The target is an ATP-binding protein from Streptomyces.

Target sequence: MTAQTIATRDEGELLLQSRFHAAVLARVRIEVDLHASMTTLTEQRRAHFVLAAHEVMCNAVRHGGGEGTLRLYRSADGVCCQVTDEGPGLSEDMIPRTLPSPDVSNGRGLWLVRELTDRLEIARHAAGTSITFAMGLDAA

Starting nanobody, numbered sequentially rather than by an antibody scheme: QVQLQESGGGLVQAGGSLRLSCAVSGIIISDAAMYWYRQAPGKQRELVAIISFGDITIYADSAKGRFTISRDNTKNTVYLQMDNLKPEDTAVYYCNAELNAVDYWGQGTQVTVSS

Predicted structure:
Amino acid sequence: MTAQTIATRDEGELLLQSRFHAAVLARVRIEVDLHASMTTLTEQRRAHFVLAAHEVMCNAVRHGGGEGTLRLYRSADGVCCQVTDEGPGLSEDMIPRTLPSPDVSNGRGLWLVRELTDRLEIARHAAGTSITFAMGLDAA
Amino acid sequence: QVQLQESGGGLVQAGGSLRLSCAVSGIIISDAAMYWYRQAPGKQRELVAIISFGDITIYADSAKGRFTISRDNTKNTVYLQMDNLKPEDTAVYYCNAELNAVDYWGQGTQVTVSS
């Protein structure tokens, strides 16, 4: 079983590919922020995207086998992040529709991604789960 | 050992202000995502405000325009300034830190807003 990019659509140019585990979450987040800062996203939307990336990586650490791979893509119309792990998997029906209780930490991250980004997709495969989220670029 | 200690709660009249503090030890808050939550009697705990990496703030709709989250990394302390308080803001307010995919919680501070 190999870790591979699970792409469901053409997301553009690959800007960053980083394997992560708990100890490097901050470093990877900073790299995501650096690339996002080079786009036309507003400061607030950039912060939302970076927080979403952080939360999805945290989810992979907690529930995806302790590690994962983050890929960041840029196209003319948007920026997209894909996080792949080898955990037990999630589906979109597991994403809370309202902000969950603090005692149910699994749902907060995915709820935030749904609320803060323009697109959220979850794909299951034999080797794990792939979570993809994206922001359309703001007008210059 | 990680500890989060909230303070600054109390009784205040509607329209008034309070400033909550969350003093943190055992982790460095600039490395963490920091949150304020609240829980009213008989209701589930709900998010109030986030201060994200790079000090970017995110607010629940109920808090926008009235509450301000901030942090002082030299004091390792997070604040919630609450202005124009309403009776529906009555709740126990909790500080939460997330670091390396682990959540840490304070014990909460009571805020009571009288009409």
């Amino acid at each position: 079983m190999t870790a591979q990019t699970i792409a469901t659509r053409d997301e553009g140019e690959l800007l960053l590919q980083s394997r992560f585990h708990a100890a490097v979450l901050a470093r990877v987040r900073i790299e995501v922020d650096l690339h996002a800062s080079m786009t036309t996203l507003t400061e607030q939307r950039r912060a939302h995207f970076v927080l979403a990336a952080h939360e999805v990586m945290c989810n992979a650490v907690r529930h995806g086998g302790g590690e994962g791979t983050l890929r960041l893509y840029r196209s003319a119309d948007g920026v997209c992040c894909q996080v792949t792990d080898e955990g037990p998997g999630l589906s979109e029906d597991m994403i809370p529709r309202t902000l969950p209780s603090p005692d149910v930490s699994n749902g907060r991250g995915l709820w935030l991604v749904r609320e803060l980004t323009d697109r959220l997709e979850i794909a299951r495969h034999a080797a794990g789960t792939s979570i993809t989220f994206a922001m359309g670029l703001d007008a210059a | 050992q990680v500890q989060l200690q909230e303070s600054g709660g109390g009784l205040v009249q509607a329209g008034g202000s309070l400033r909550l503090s969350c003093a943190v030890s055992g982790i460095i808050i600039s490395d963490a995502a920091m949150y304020w939550y609240r829980q009213a009697p008989g209701k589930q705990r709900e998010l109030v405000a986030i201060i994200s990496f790079g000090d970017i703030t995110i607010y629940a709709d109920s808090a926008k325009g009235r509450f301000t989250i901030s942090r002082d990394n030299t004091k390792n302390t997070v604040y919630l300034q609450m202005d124009n308080l309403k009776p529906e803001d009555t709740a126990v307010y909790y500080c939460n830190a997330e670091l390396n995919a682990v959540d840490y919680w304070g014990q909460g501070t009571q805020v009571t807003v009288s009409s």

Every structure and outcome below is predicted by a structural model, and none has been verified by experiment.

Q: What does Phe53Leu, in the binder's CDR2, do to the starting design?

A: The mutant ranks lower, so the starting design remains the reference, meaning the best design so far. Phe53 rests against the target's Arg29 and His54, whereas leucine keeps only Arg29. Both side chains are hydrophobic, but the broader aromatic ring probably spans these helical residues better.

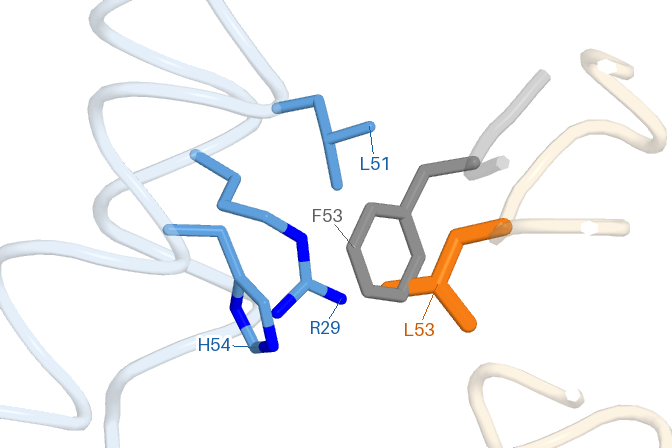
Phe53Leu, with the old side chain in gray, the new one in orange, and target residues Arg29, Leu51 and His54 in blue. Only one of the repeated predictions is pictured each time, with dashes for its possible hydrogen bonds; the discussion ignores those that don't recur across predictions.

Q: How does Tyr35Ile/Phe53Asp, in CDR1 and CDR2, compare with the reference?

A: It is predicted to be harmful. Tyr35 hydrogen-bonds to the target's Glu55 and lies against its Arg108, while isoleucine only grazes that arginine, which the binder's Leu47 now contacts. Asp53 replaces the ring's packing with a salt bridge to target Arg29. Either substitution could be responsible for the decline.

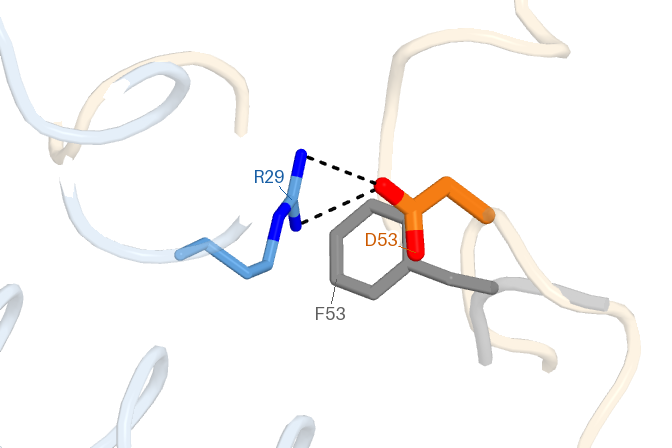
Phe53Asp beside target Arg29, with the old binder laid onto the new pose.

Q: What is the effect of Asp31Leu/Gly54Asn, in CDR1 and CDR2?

A: This mutant ranks higher and becomes the reference. Neither original residue has a steady contact with the target. Asn54 now hydrogen-bonds to the backbone of target Ala47, and Leu31 brushes target Arg29. The new bond, which an amide side chain is well suited to make, is a plausible source of the gain, but neither substitution is tested alone.

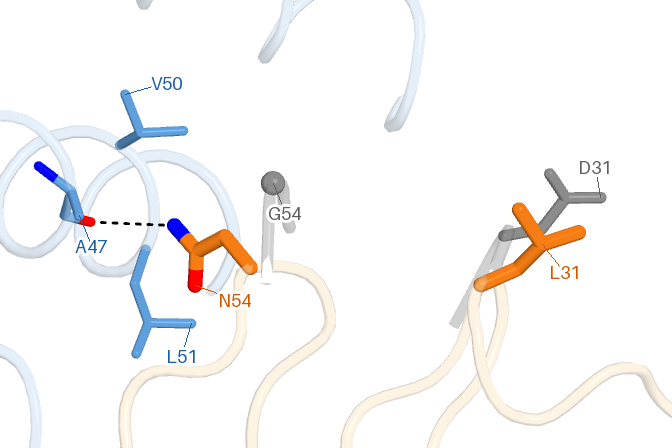
Gly54Asn and Asp31Leu, with target residues Ala47, Val50 and Leu51.

Q: Where does Tyr35Trp/Phe53Lys rank?

A: It ranks far lower. In the reference, Tyr35 hydrogen-bonds to the target's Glu55 and Arg108, and Phe53 nestles among its Arg29, Val50, Leu51 and His54. The mutant cannot be placed on the target with confidence, so its contacts are unknown. Tryptophan may be too bulky, or lysine may be repelled by Arg29.

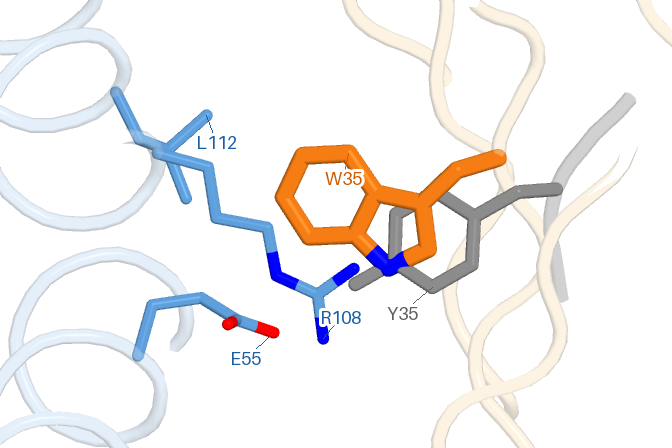
Tyr35Trp, with target residues Glu55, Arg108 and Leu112.

Q: How do the adjacent CDR2 substitutions Phe53Met/Asn54Arg fare?

A: Together they are predicted to be very harmful. Met53 retains the target's Arg29 and His54 but loses Val50 and Leu51. Arg54 still touches target Ala47, without the backbone hydrogen bond, and forms salt bridges with target Asp33 and Glu43 while approaching the like-charged Arg46.

Elsewhere, the binder's Glu98 gains salt bridges to target Arg62 and Arg108, and binder Ile56 parts from Leu51. The added charge pairs apparently cannot make up for what is disrupted.

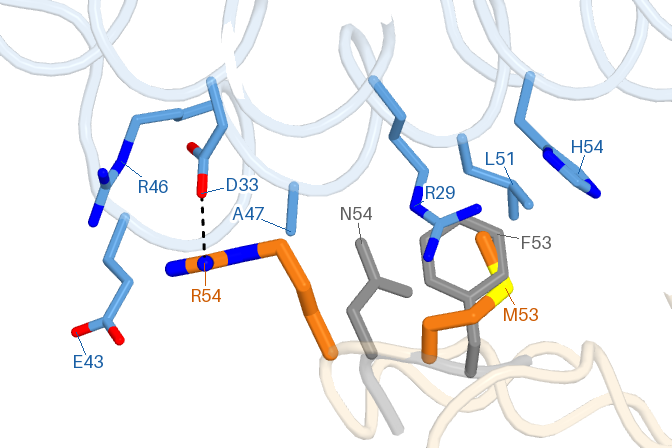
Phe53Met and Asn54Arg, with target residues Arg29, Asp33, Glu43, Arg46, Ala47, Leu51 and His54.

Q: What happens with Leu31Phe/Ile58Val, in CDR1 and CDR2?

A: The mutant ranks about level with the reference and is not adopted. Phe31 only skims the target's Arg29, as leucine does. Ile58 contacts target Leu112 and Leu116, while Val58 contacts Trp111 and Leu112, which looks like an even exchange of hydrophobic partners.

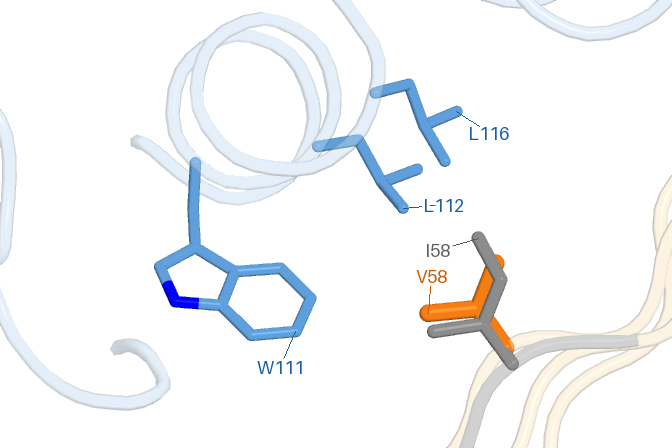
Ile58Val, with target residues Trp111, Leu112 and Leu116.

Q: What is predicted for Phe53Asp/Ala101Trp, in CDR2 and CDR3?

A: The pair ranks far lower. In the reference, Ala101 fits against the target's Cys58 and Val61, and its backbone hydrogen-bonds to target Arg62. No reliable model of the mutant complex emerges. Tryptophan may overfill the alanine's space, while aspartate removes the ring that covers target Arg29, Val50, Leu51 and His54, but these effects cannot be separated.

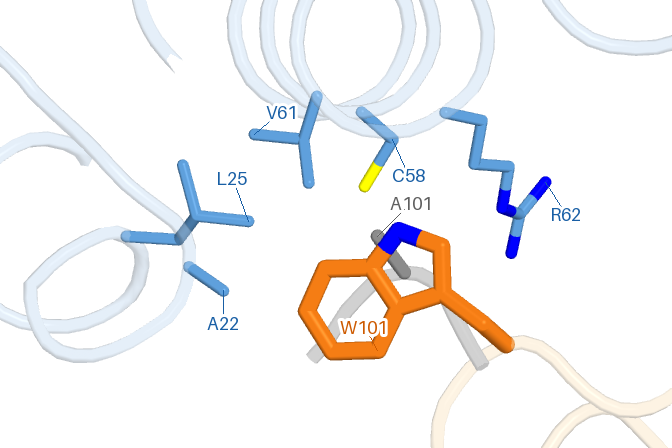
Ala101Trp, with target residues Ala22, Leu25, Cys58, Val61 and Arg62.

Q: How does Thr57Ile, in CDR2, affect the design?

A: It is predicted to be helpful and is carried into the reference. Neither threonine nor isoleucine makes steady contact with the target. Elsewhere, binder Tyr35 loses its hydrogen bond to target Glu55, and binder Ile58 loses its packing against target Leu116. These contacts do not explain the improvement.

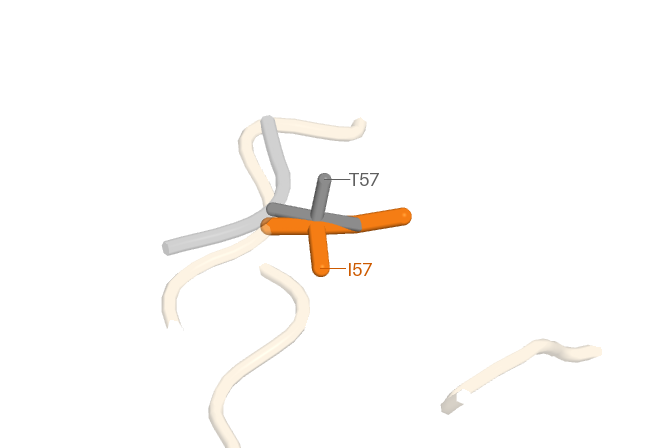
Thr57Ile, with no target residue close enough to be drawn.

Q: Where does Phe53Glu stand against the reference?

A: It ranks far lower. Glutamate lies along the target's Arg29 and forms a salt bridge with it, but gives up Val50, Leu51 and His54. Among other shifts, binder Leu31 loses a backbone hydrogen bond to Arg29, and binder Tyr35 switches its hydrogen bond from target Arg108 to Glu55. Matching the arginine's charge seems to be worth much less than covering the partly hydrophobic surface beside it.

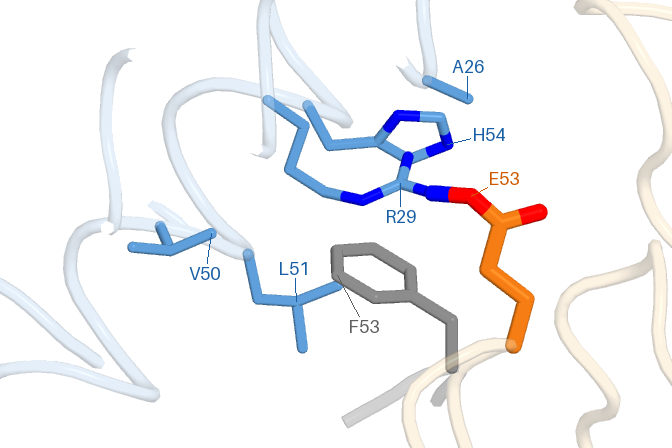
Phe53Glu, with target residues Ala26, Arg29, Val50, Leu51 and His54.

Q: What does Ile58Trp, in CDR2, do?

A: This substitution is predicted to be very harmful. In the current reference, Ile58 sits against the target's Trp111 and Leu112. Tryptophan keeps Trp111 but trades Leu112 for Leu116, and binder Tyr35 regains its bond to target Glu55. The contacts alone hardly account for so large a drop. Since valine is tolerated alongside Leu31Phe, the larger ring may simply fit poorly against this helix.

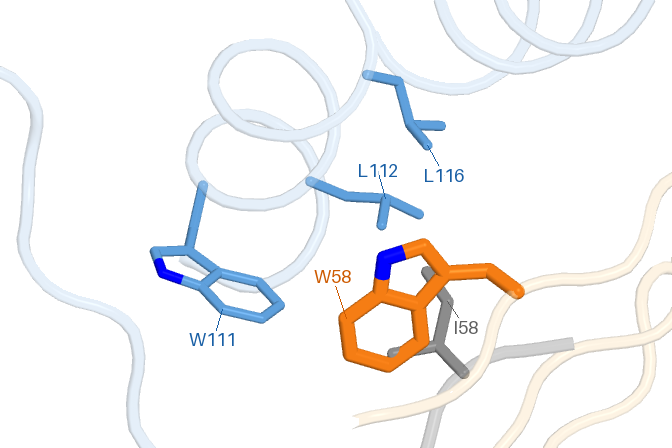
Ile58Trp, with target residues Trp111, Leu112 and Leu116.

Q: How does Ala33Val, in CDR1, compare?

A: It ranks higher and becomes the reference. Alanine has no steady target contact, whereas valine lightly touches the target's Leu51, His54 and Glu55. Its extra methyl groups may fill a small gap over that helix. The gain comes even though binder Ile58 loosens its contact with target Trp111.

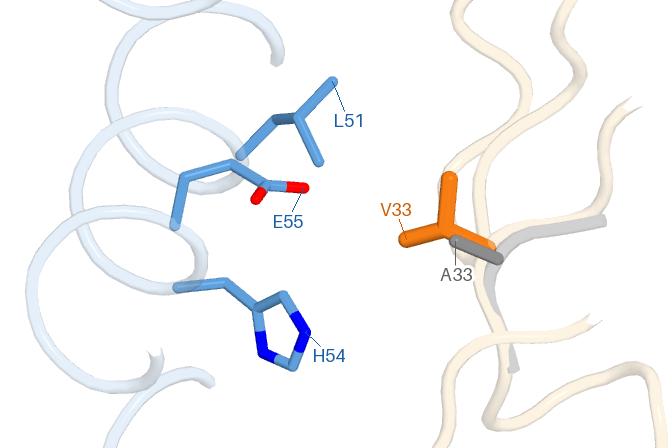
Ala33Val, with target residues Leu51, His54 and Glu55.

Q: What is the outcome of Phe53Asn?

A: The mutant ranks far below the reference. Of the ring's contacts with target Arg29, Val50, Leu51 and His54, only a faint touch on Arg29 remains. The binder's neighbouring Asn54 also loses its hydrogen bond to target Ala47. A small polar side chain probably leaves the patch uncovered and the loop less well supported.

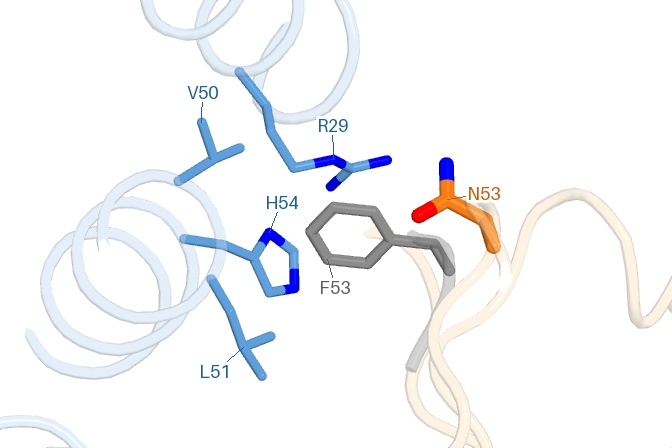
Phe53Asn, with target residues Arg29, Val50, Leu51 and His54.

Q: What follows from Tyr35Arg, in CDR1?

A: It is predicted to be harmless but no real help, so the reference keeps tyrosine. Tyr35 leans on the target's Arg108 and hydrogen-bonds to it. Arg35 instead forms a salt bridge with target Glu55, while the binder's framework residue Tyr37 loses its own bond to Arg108. The gain and the losses may roughly cancel.

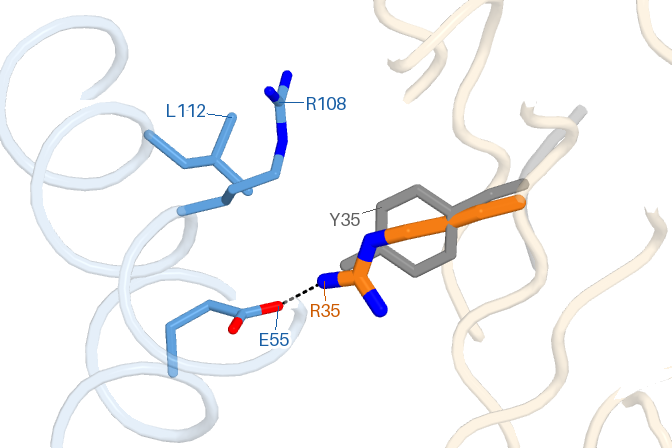
Tyr35Arg, with target residues Glu55, Arg108 and Leu112.

Q: How does Phe53Ile fare?

A: It ranks far lower. Isoleucine holds on to the target's Arg29 but not Val50, Leu51 or His54, and binder Asn54 loses its bond to target Ala47. New contacts from binder Ile58 to target Leu116 and from binder Glu98 to target Arg62 do not compensate. As with leucine, hydrophobicity seems insufficient without the ring's reach and flat face.

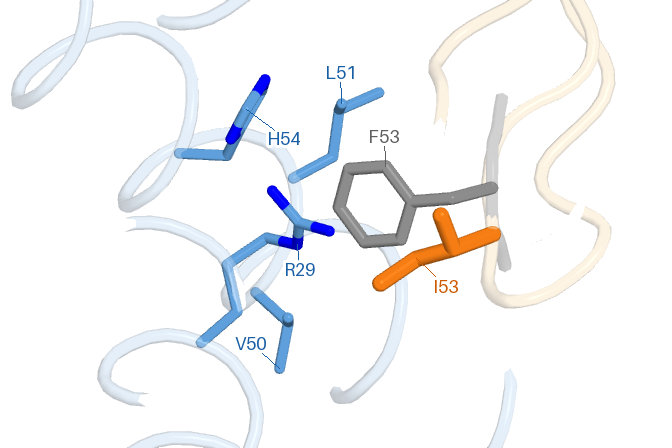
Phe53Ile, with target residues Arg29, Val50, Leu51 and His54.

Q: What is the effect of Ala101Pro, in CDR3?

A: Proline is predicted to be harmful. It preserves the backbone hydrogen bond to target Arg62 but loses alanine's fit against Cys58 and Val61. Binder Asn100 moves from target Ala22 to Leu25 and Cys58, and binder Glu98 exchanges its hydrogen bond to target His54 for a salt bridge with Arg62. Proline's rigid ring probably reshapes the loop.

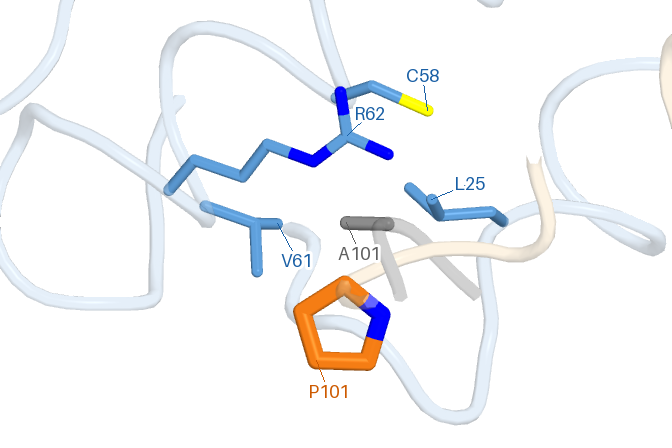
Ala101Pro, with target residues Leu25, Cys58, Val61 and Arg62.

Q: Where does the CDR2 mutant Asn54Glu/Ile58Val rank?

A: It ranks far lower and is not kept. Glu54 lacks asparagine's bond to the backbone of target Ala47 and brings a negative charge near target Asp33. Val58 settles against target Leu116, which isoleucine only brushes. The binder's Leu31, Phe53 and Ile56 also lose contacts with target Arg29, Val50 and His48, respectively. Glutamate is the likelier cause, given the earlier tolerance of Val58, but it is not tested alone.

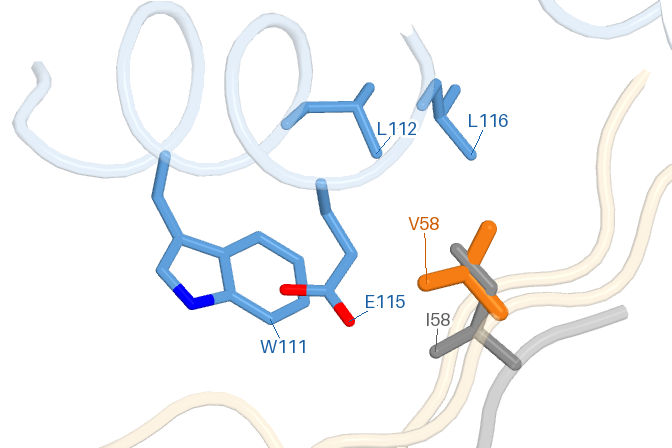
Ile58Val, with target residues Trp111, Leu112, Glu115 and Leu116.

The best design overall carries Asp31Leu/Ala33Val/Gly54Asn/Thr57Ile. It ranks far higher than the starting nanobody, and its interface is predicted with confidence.

Final sequence: QVQLQESGGGLVQAGGSLRLSCAVSGIIISLAVMYWYRQAPGKQRELVAIISFNDIIIYADSAKGRFTISRDNTKNTVYLQMDNLKPEDTAVYYCNAELNAVDYWGQGTQVTVSS

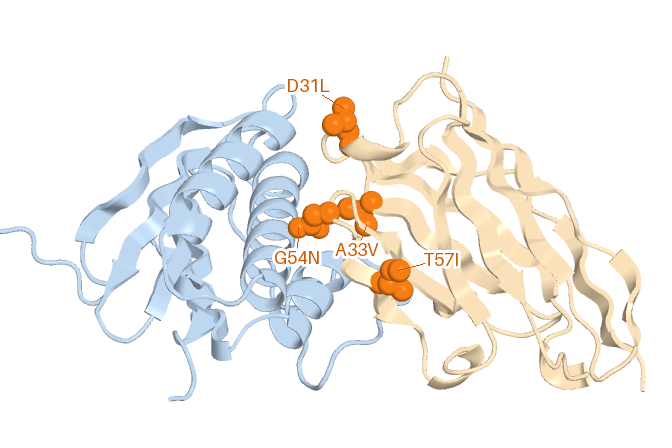
The whole final complex, with the target in pale blue, the binder in pale orange, and side chains that differ from the start as orange spheres.

The predictions most clearly favor phenylalanine at binder position 53, covering the target's Arg29, Val50, Leu51 and His54. Around it they favor Asn54, bonded to the backbone of target Ala47, together with Leu31, as well as a small hydrophobic valine at 33. Isoleucine is preferred to threonine at 57 for reasons the contacts do not reveal. Binder position 58 appears to suit a modest aliphatic side chain, and position 101 a small alanine against target Cys58 and Val61.

In the final model, the binder's Tyr35, Tyr37 and Asn96 hydrogen-bond to target Arg108, and binder Asp103 forms salt bridges with target Arg62 and Arg108. Of these binder positions only 35 is varied, and arginine serves about as well as tyrosine there.

The predictions disfavor aliphatic, small polar or charged replacements at binder position 53, tryptophan at 58 and proline at 101. Charged residues at 54 and tryptophan at 35 or 101 are also suspect, though they appear only in paired substitutions. Overall, the predictions favor preserving close packing and backbone hydrogen bonds over trading them for new salt bridges.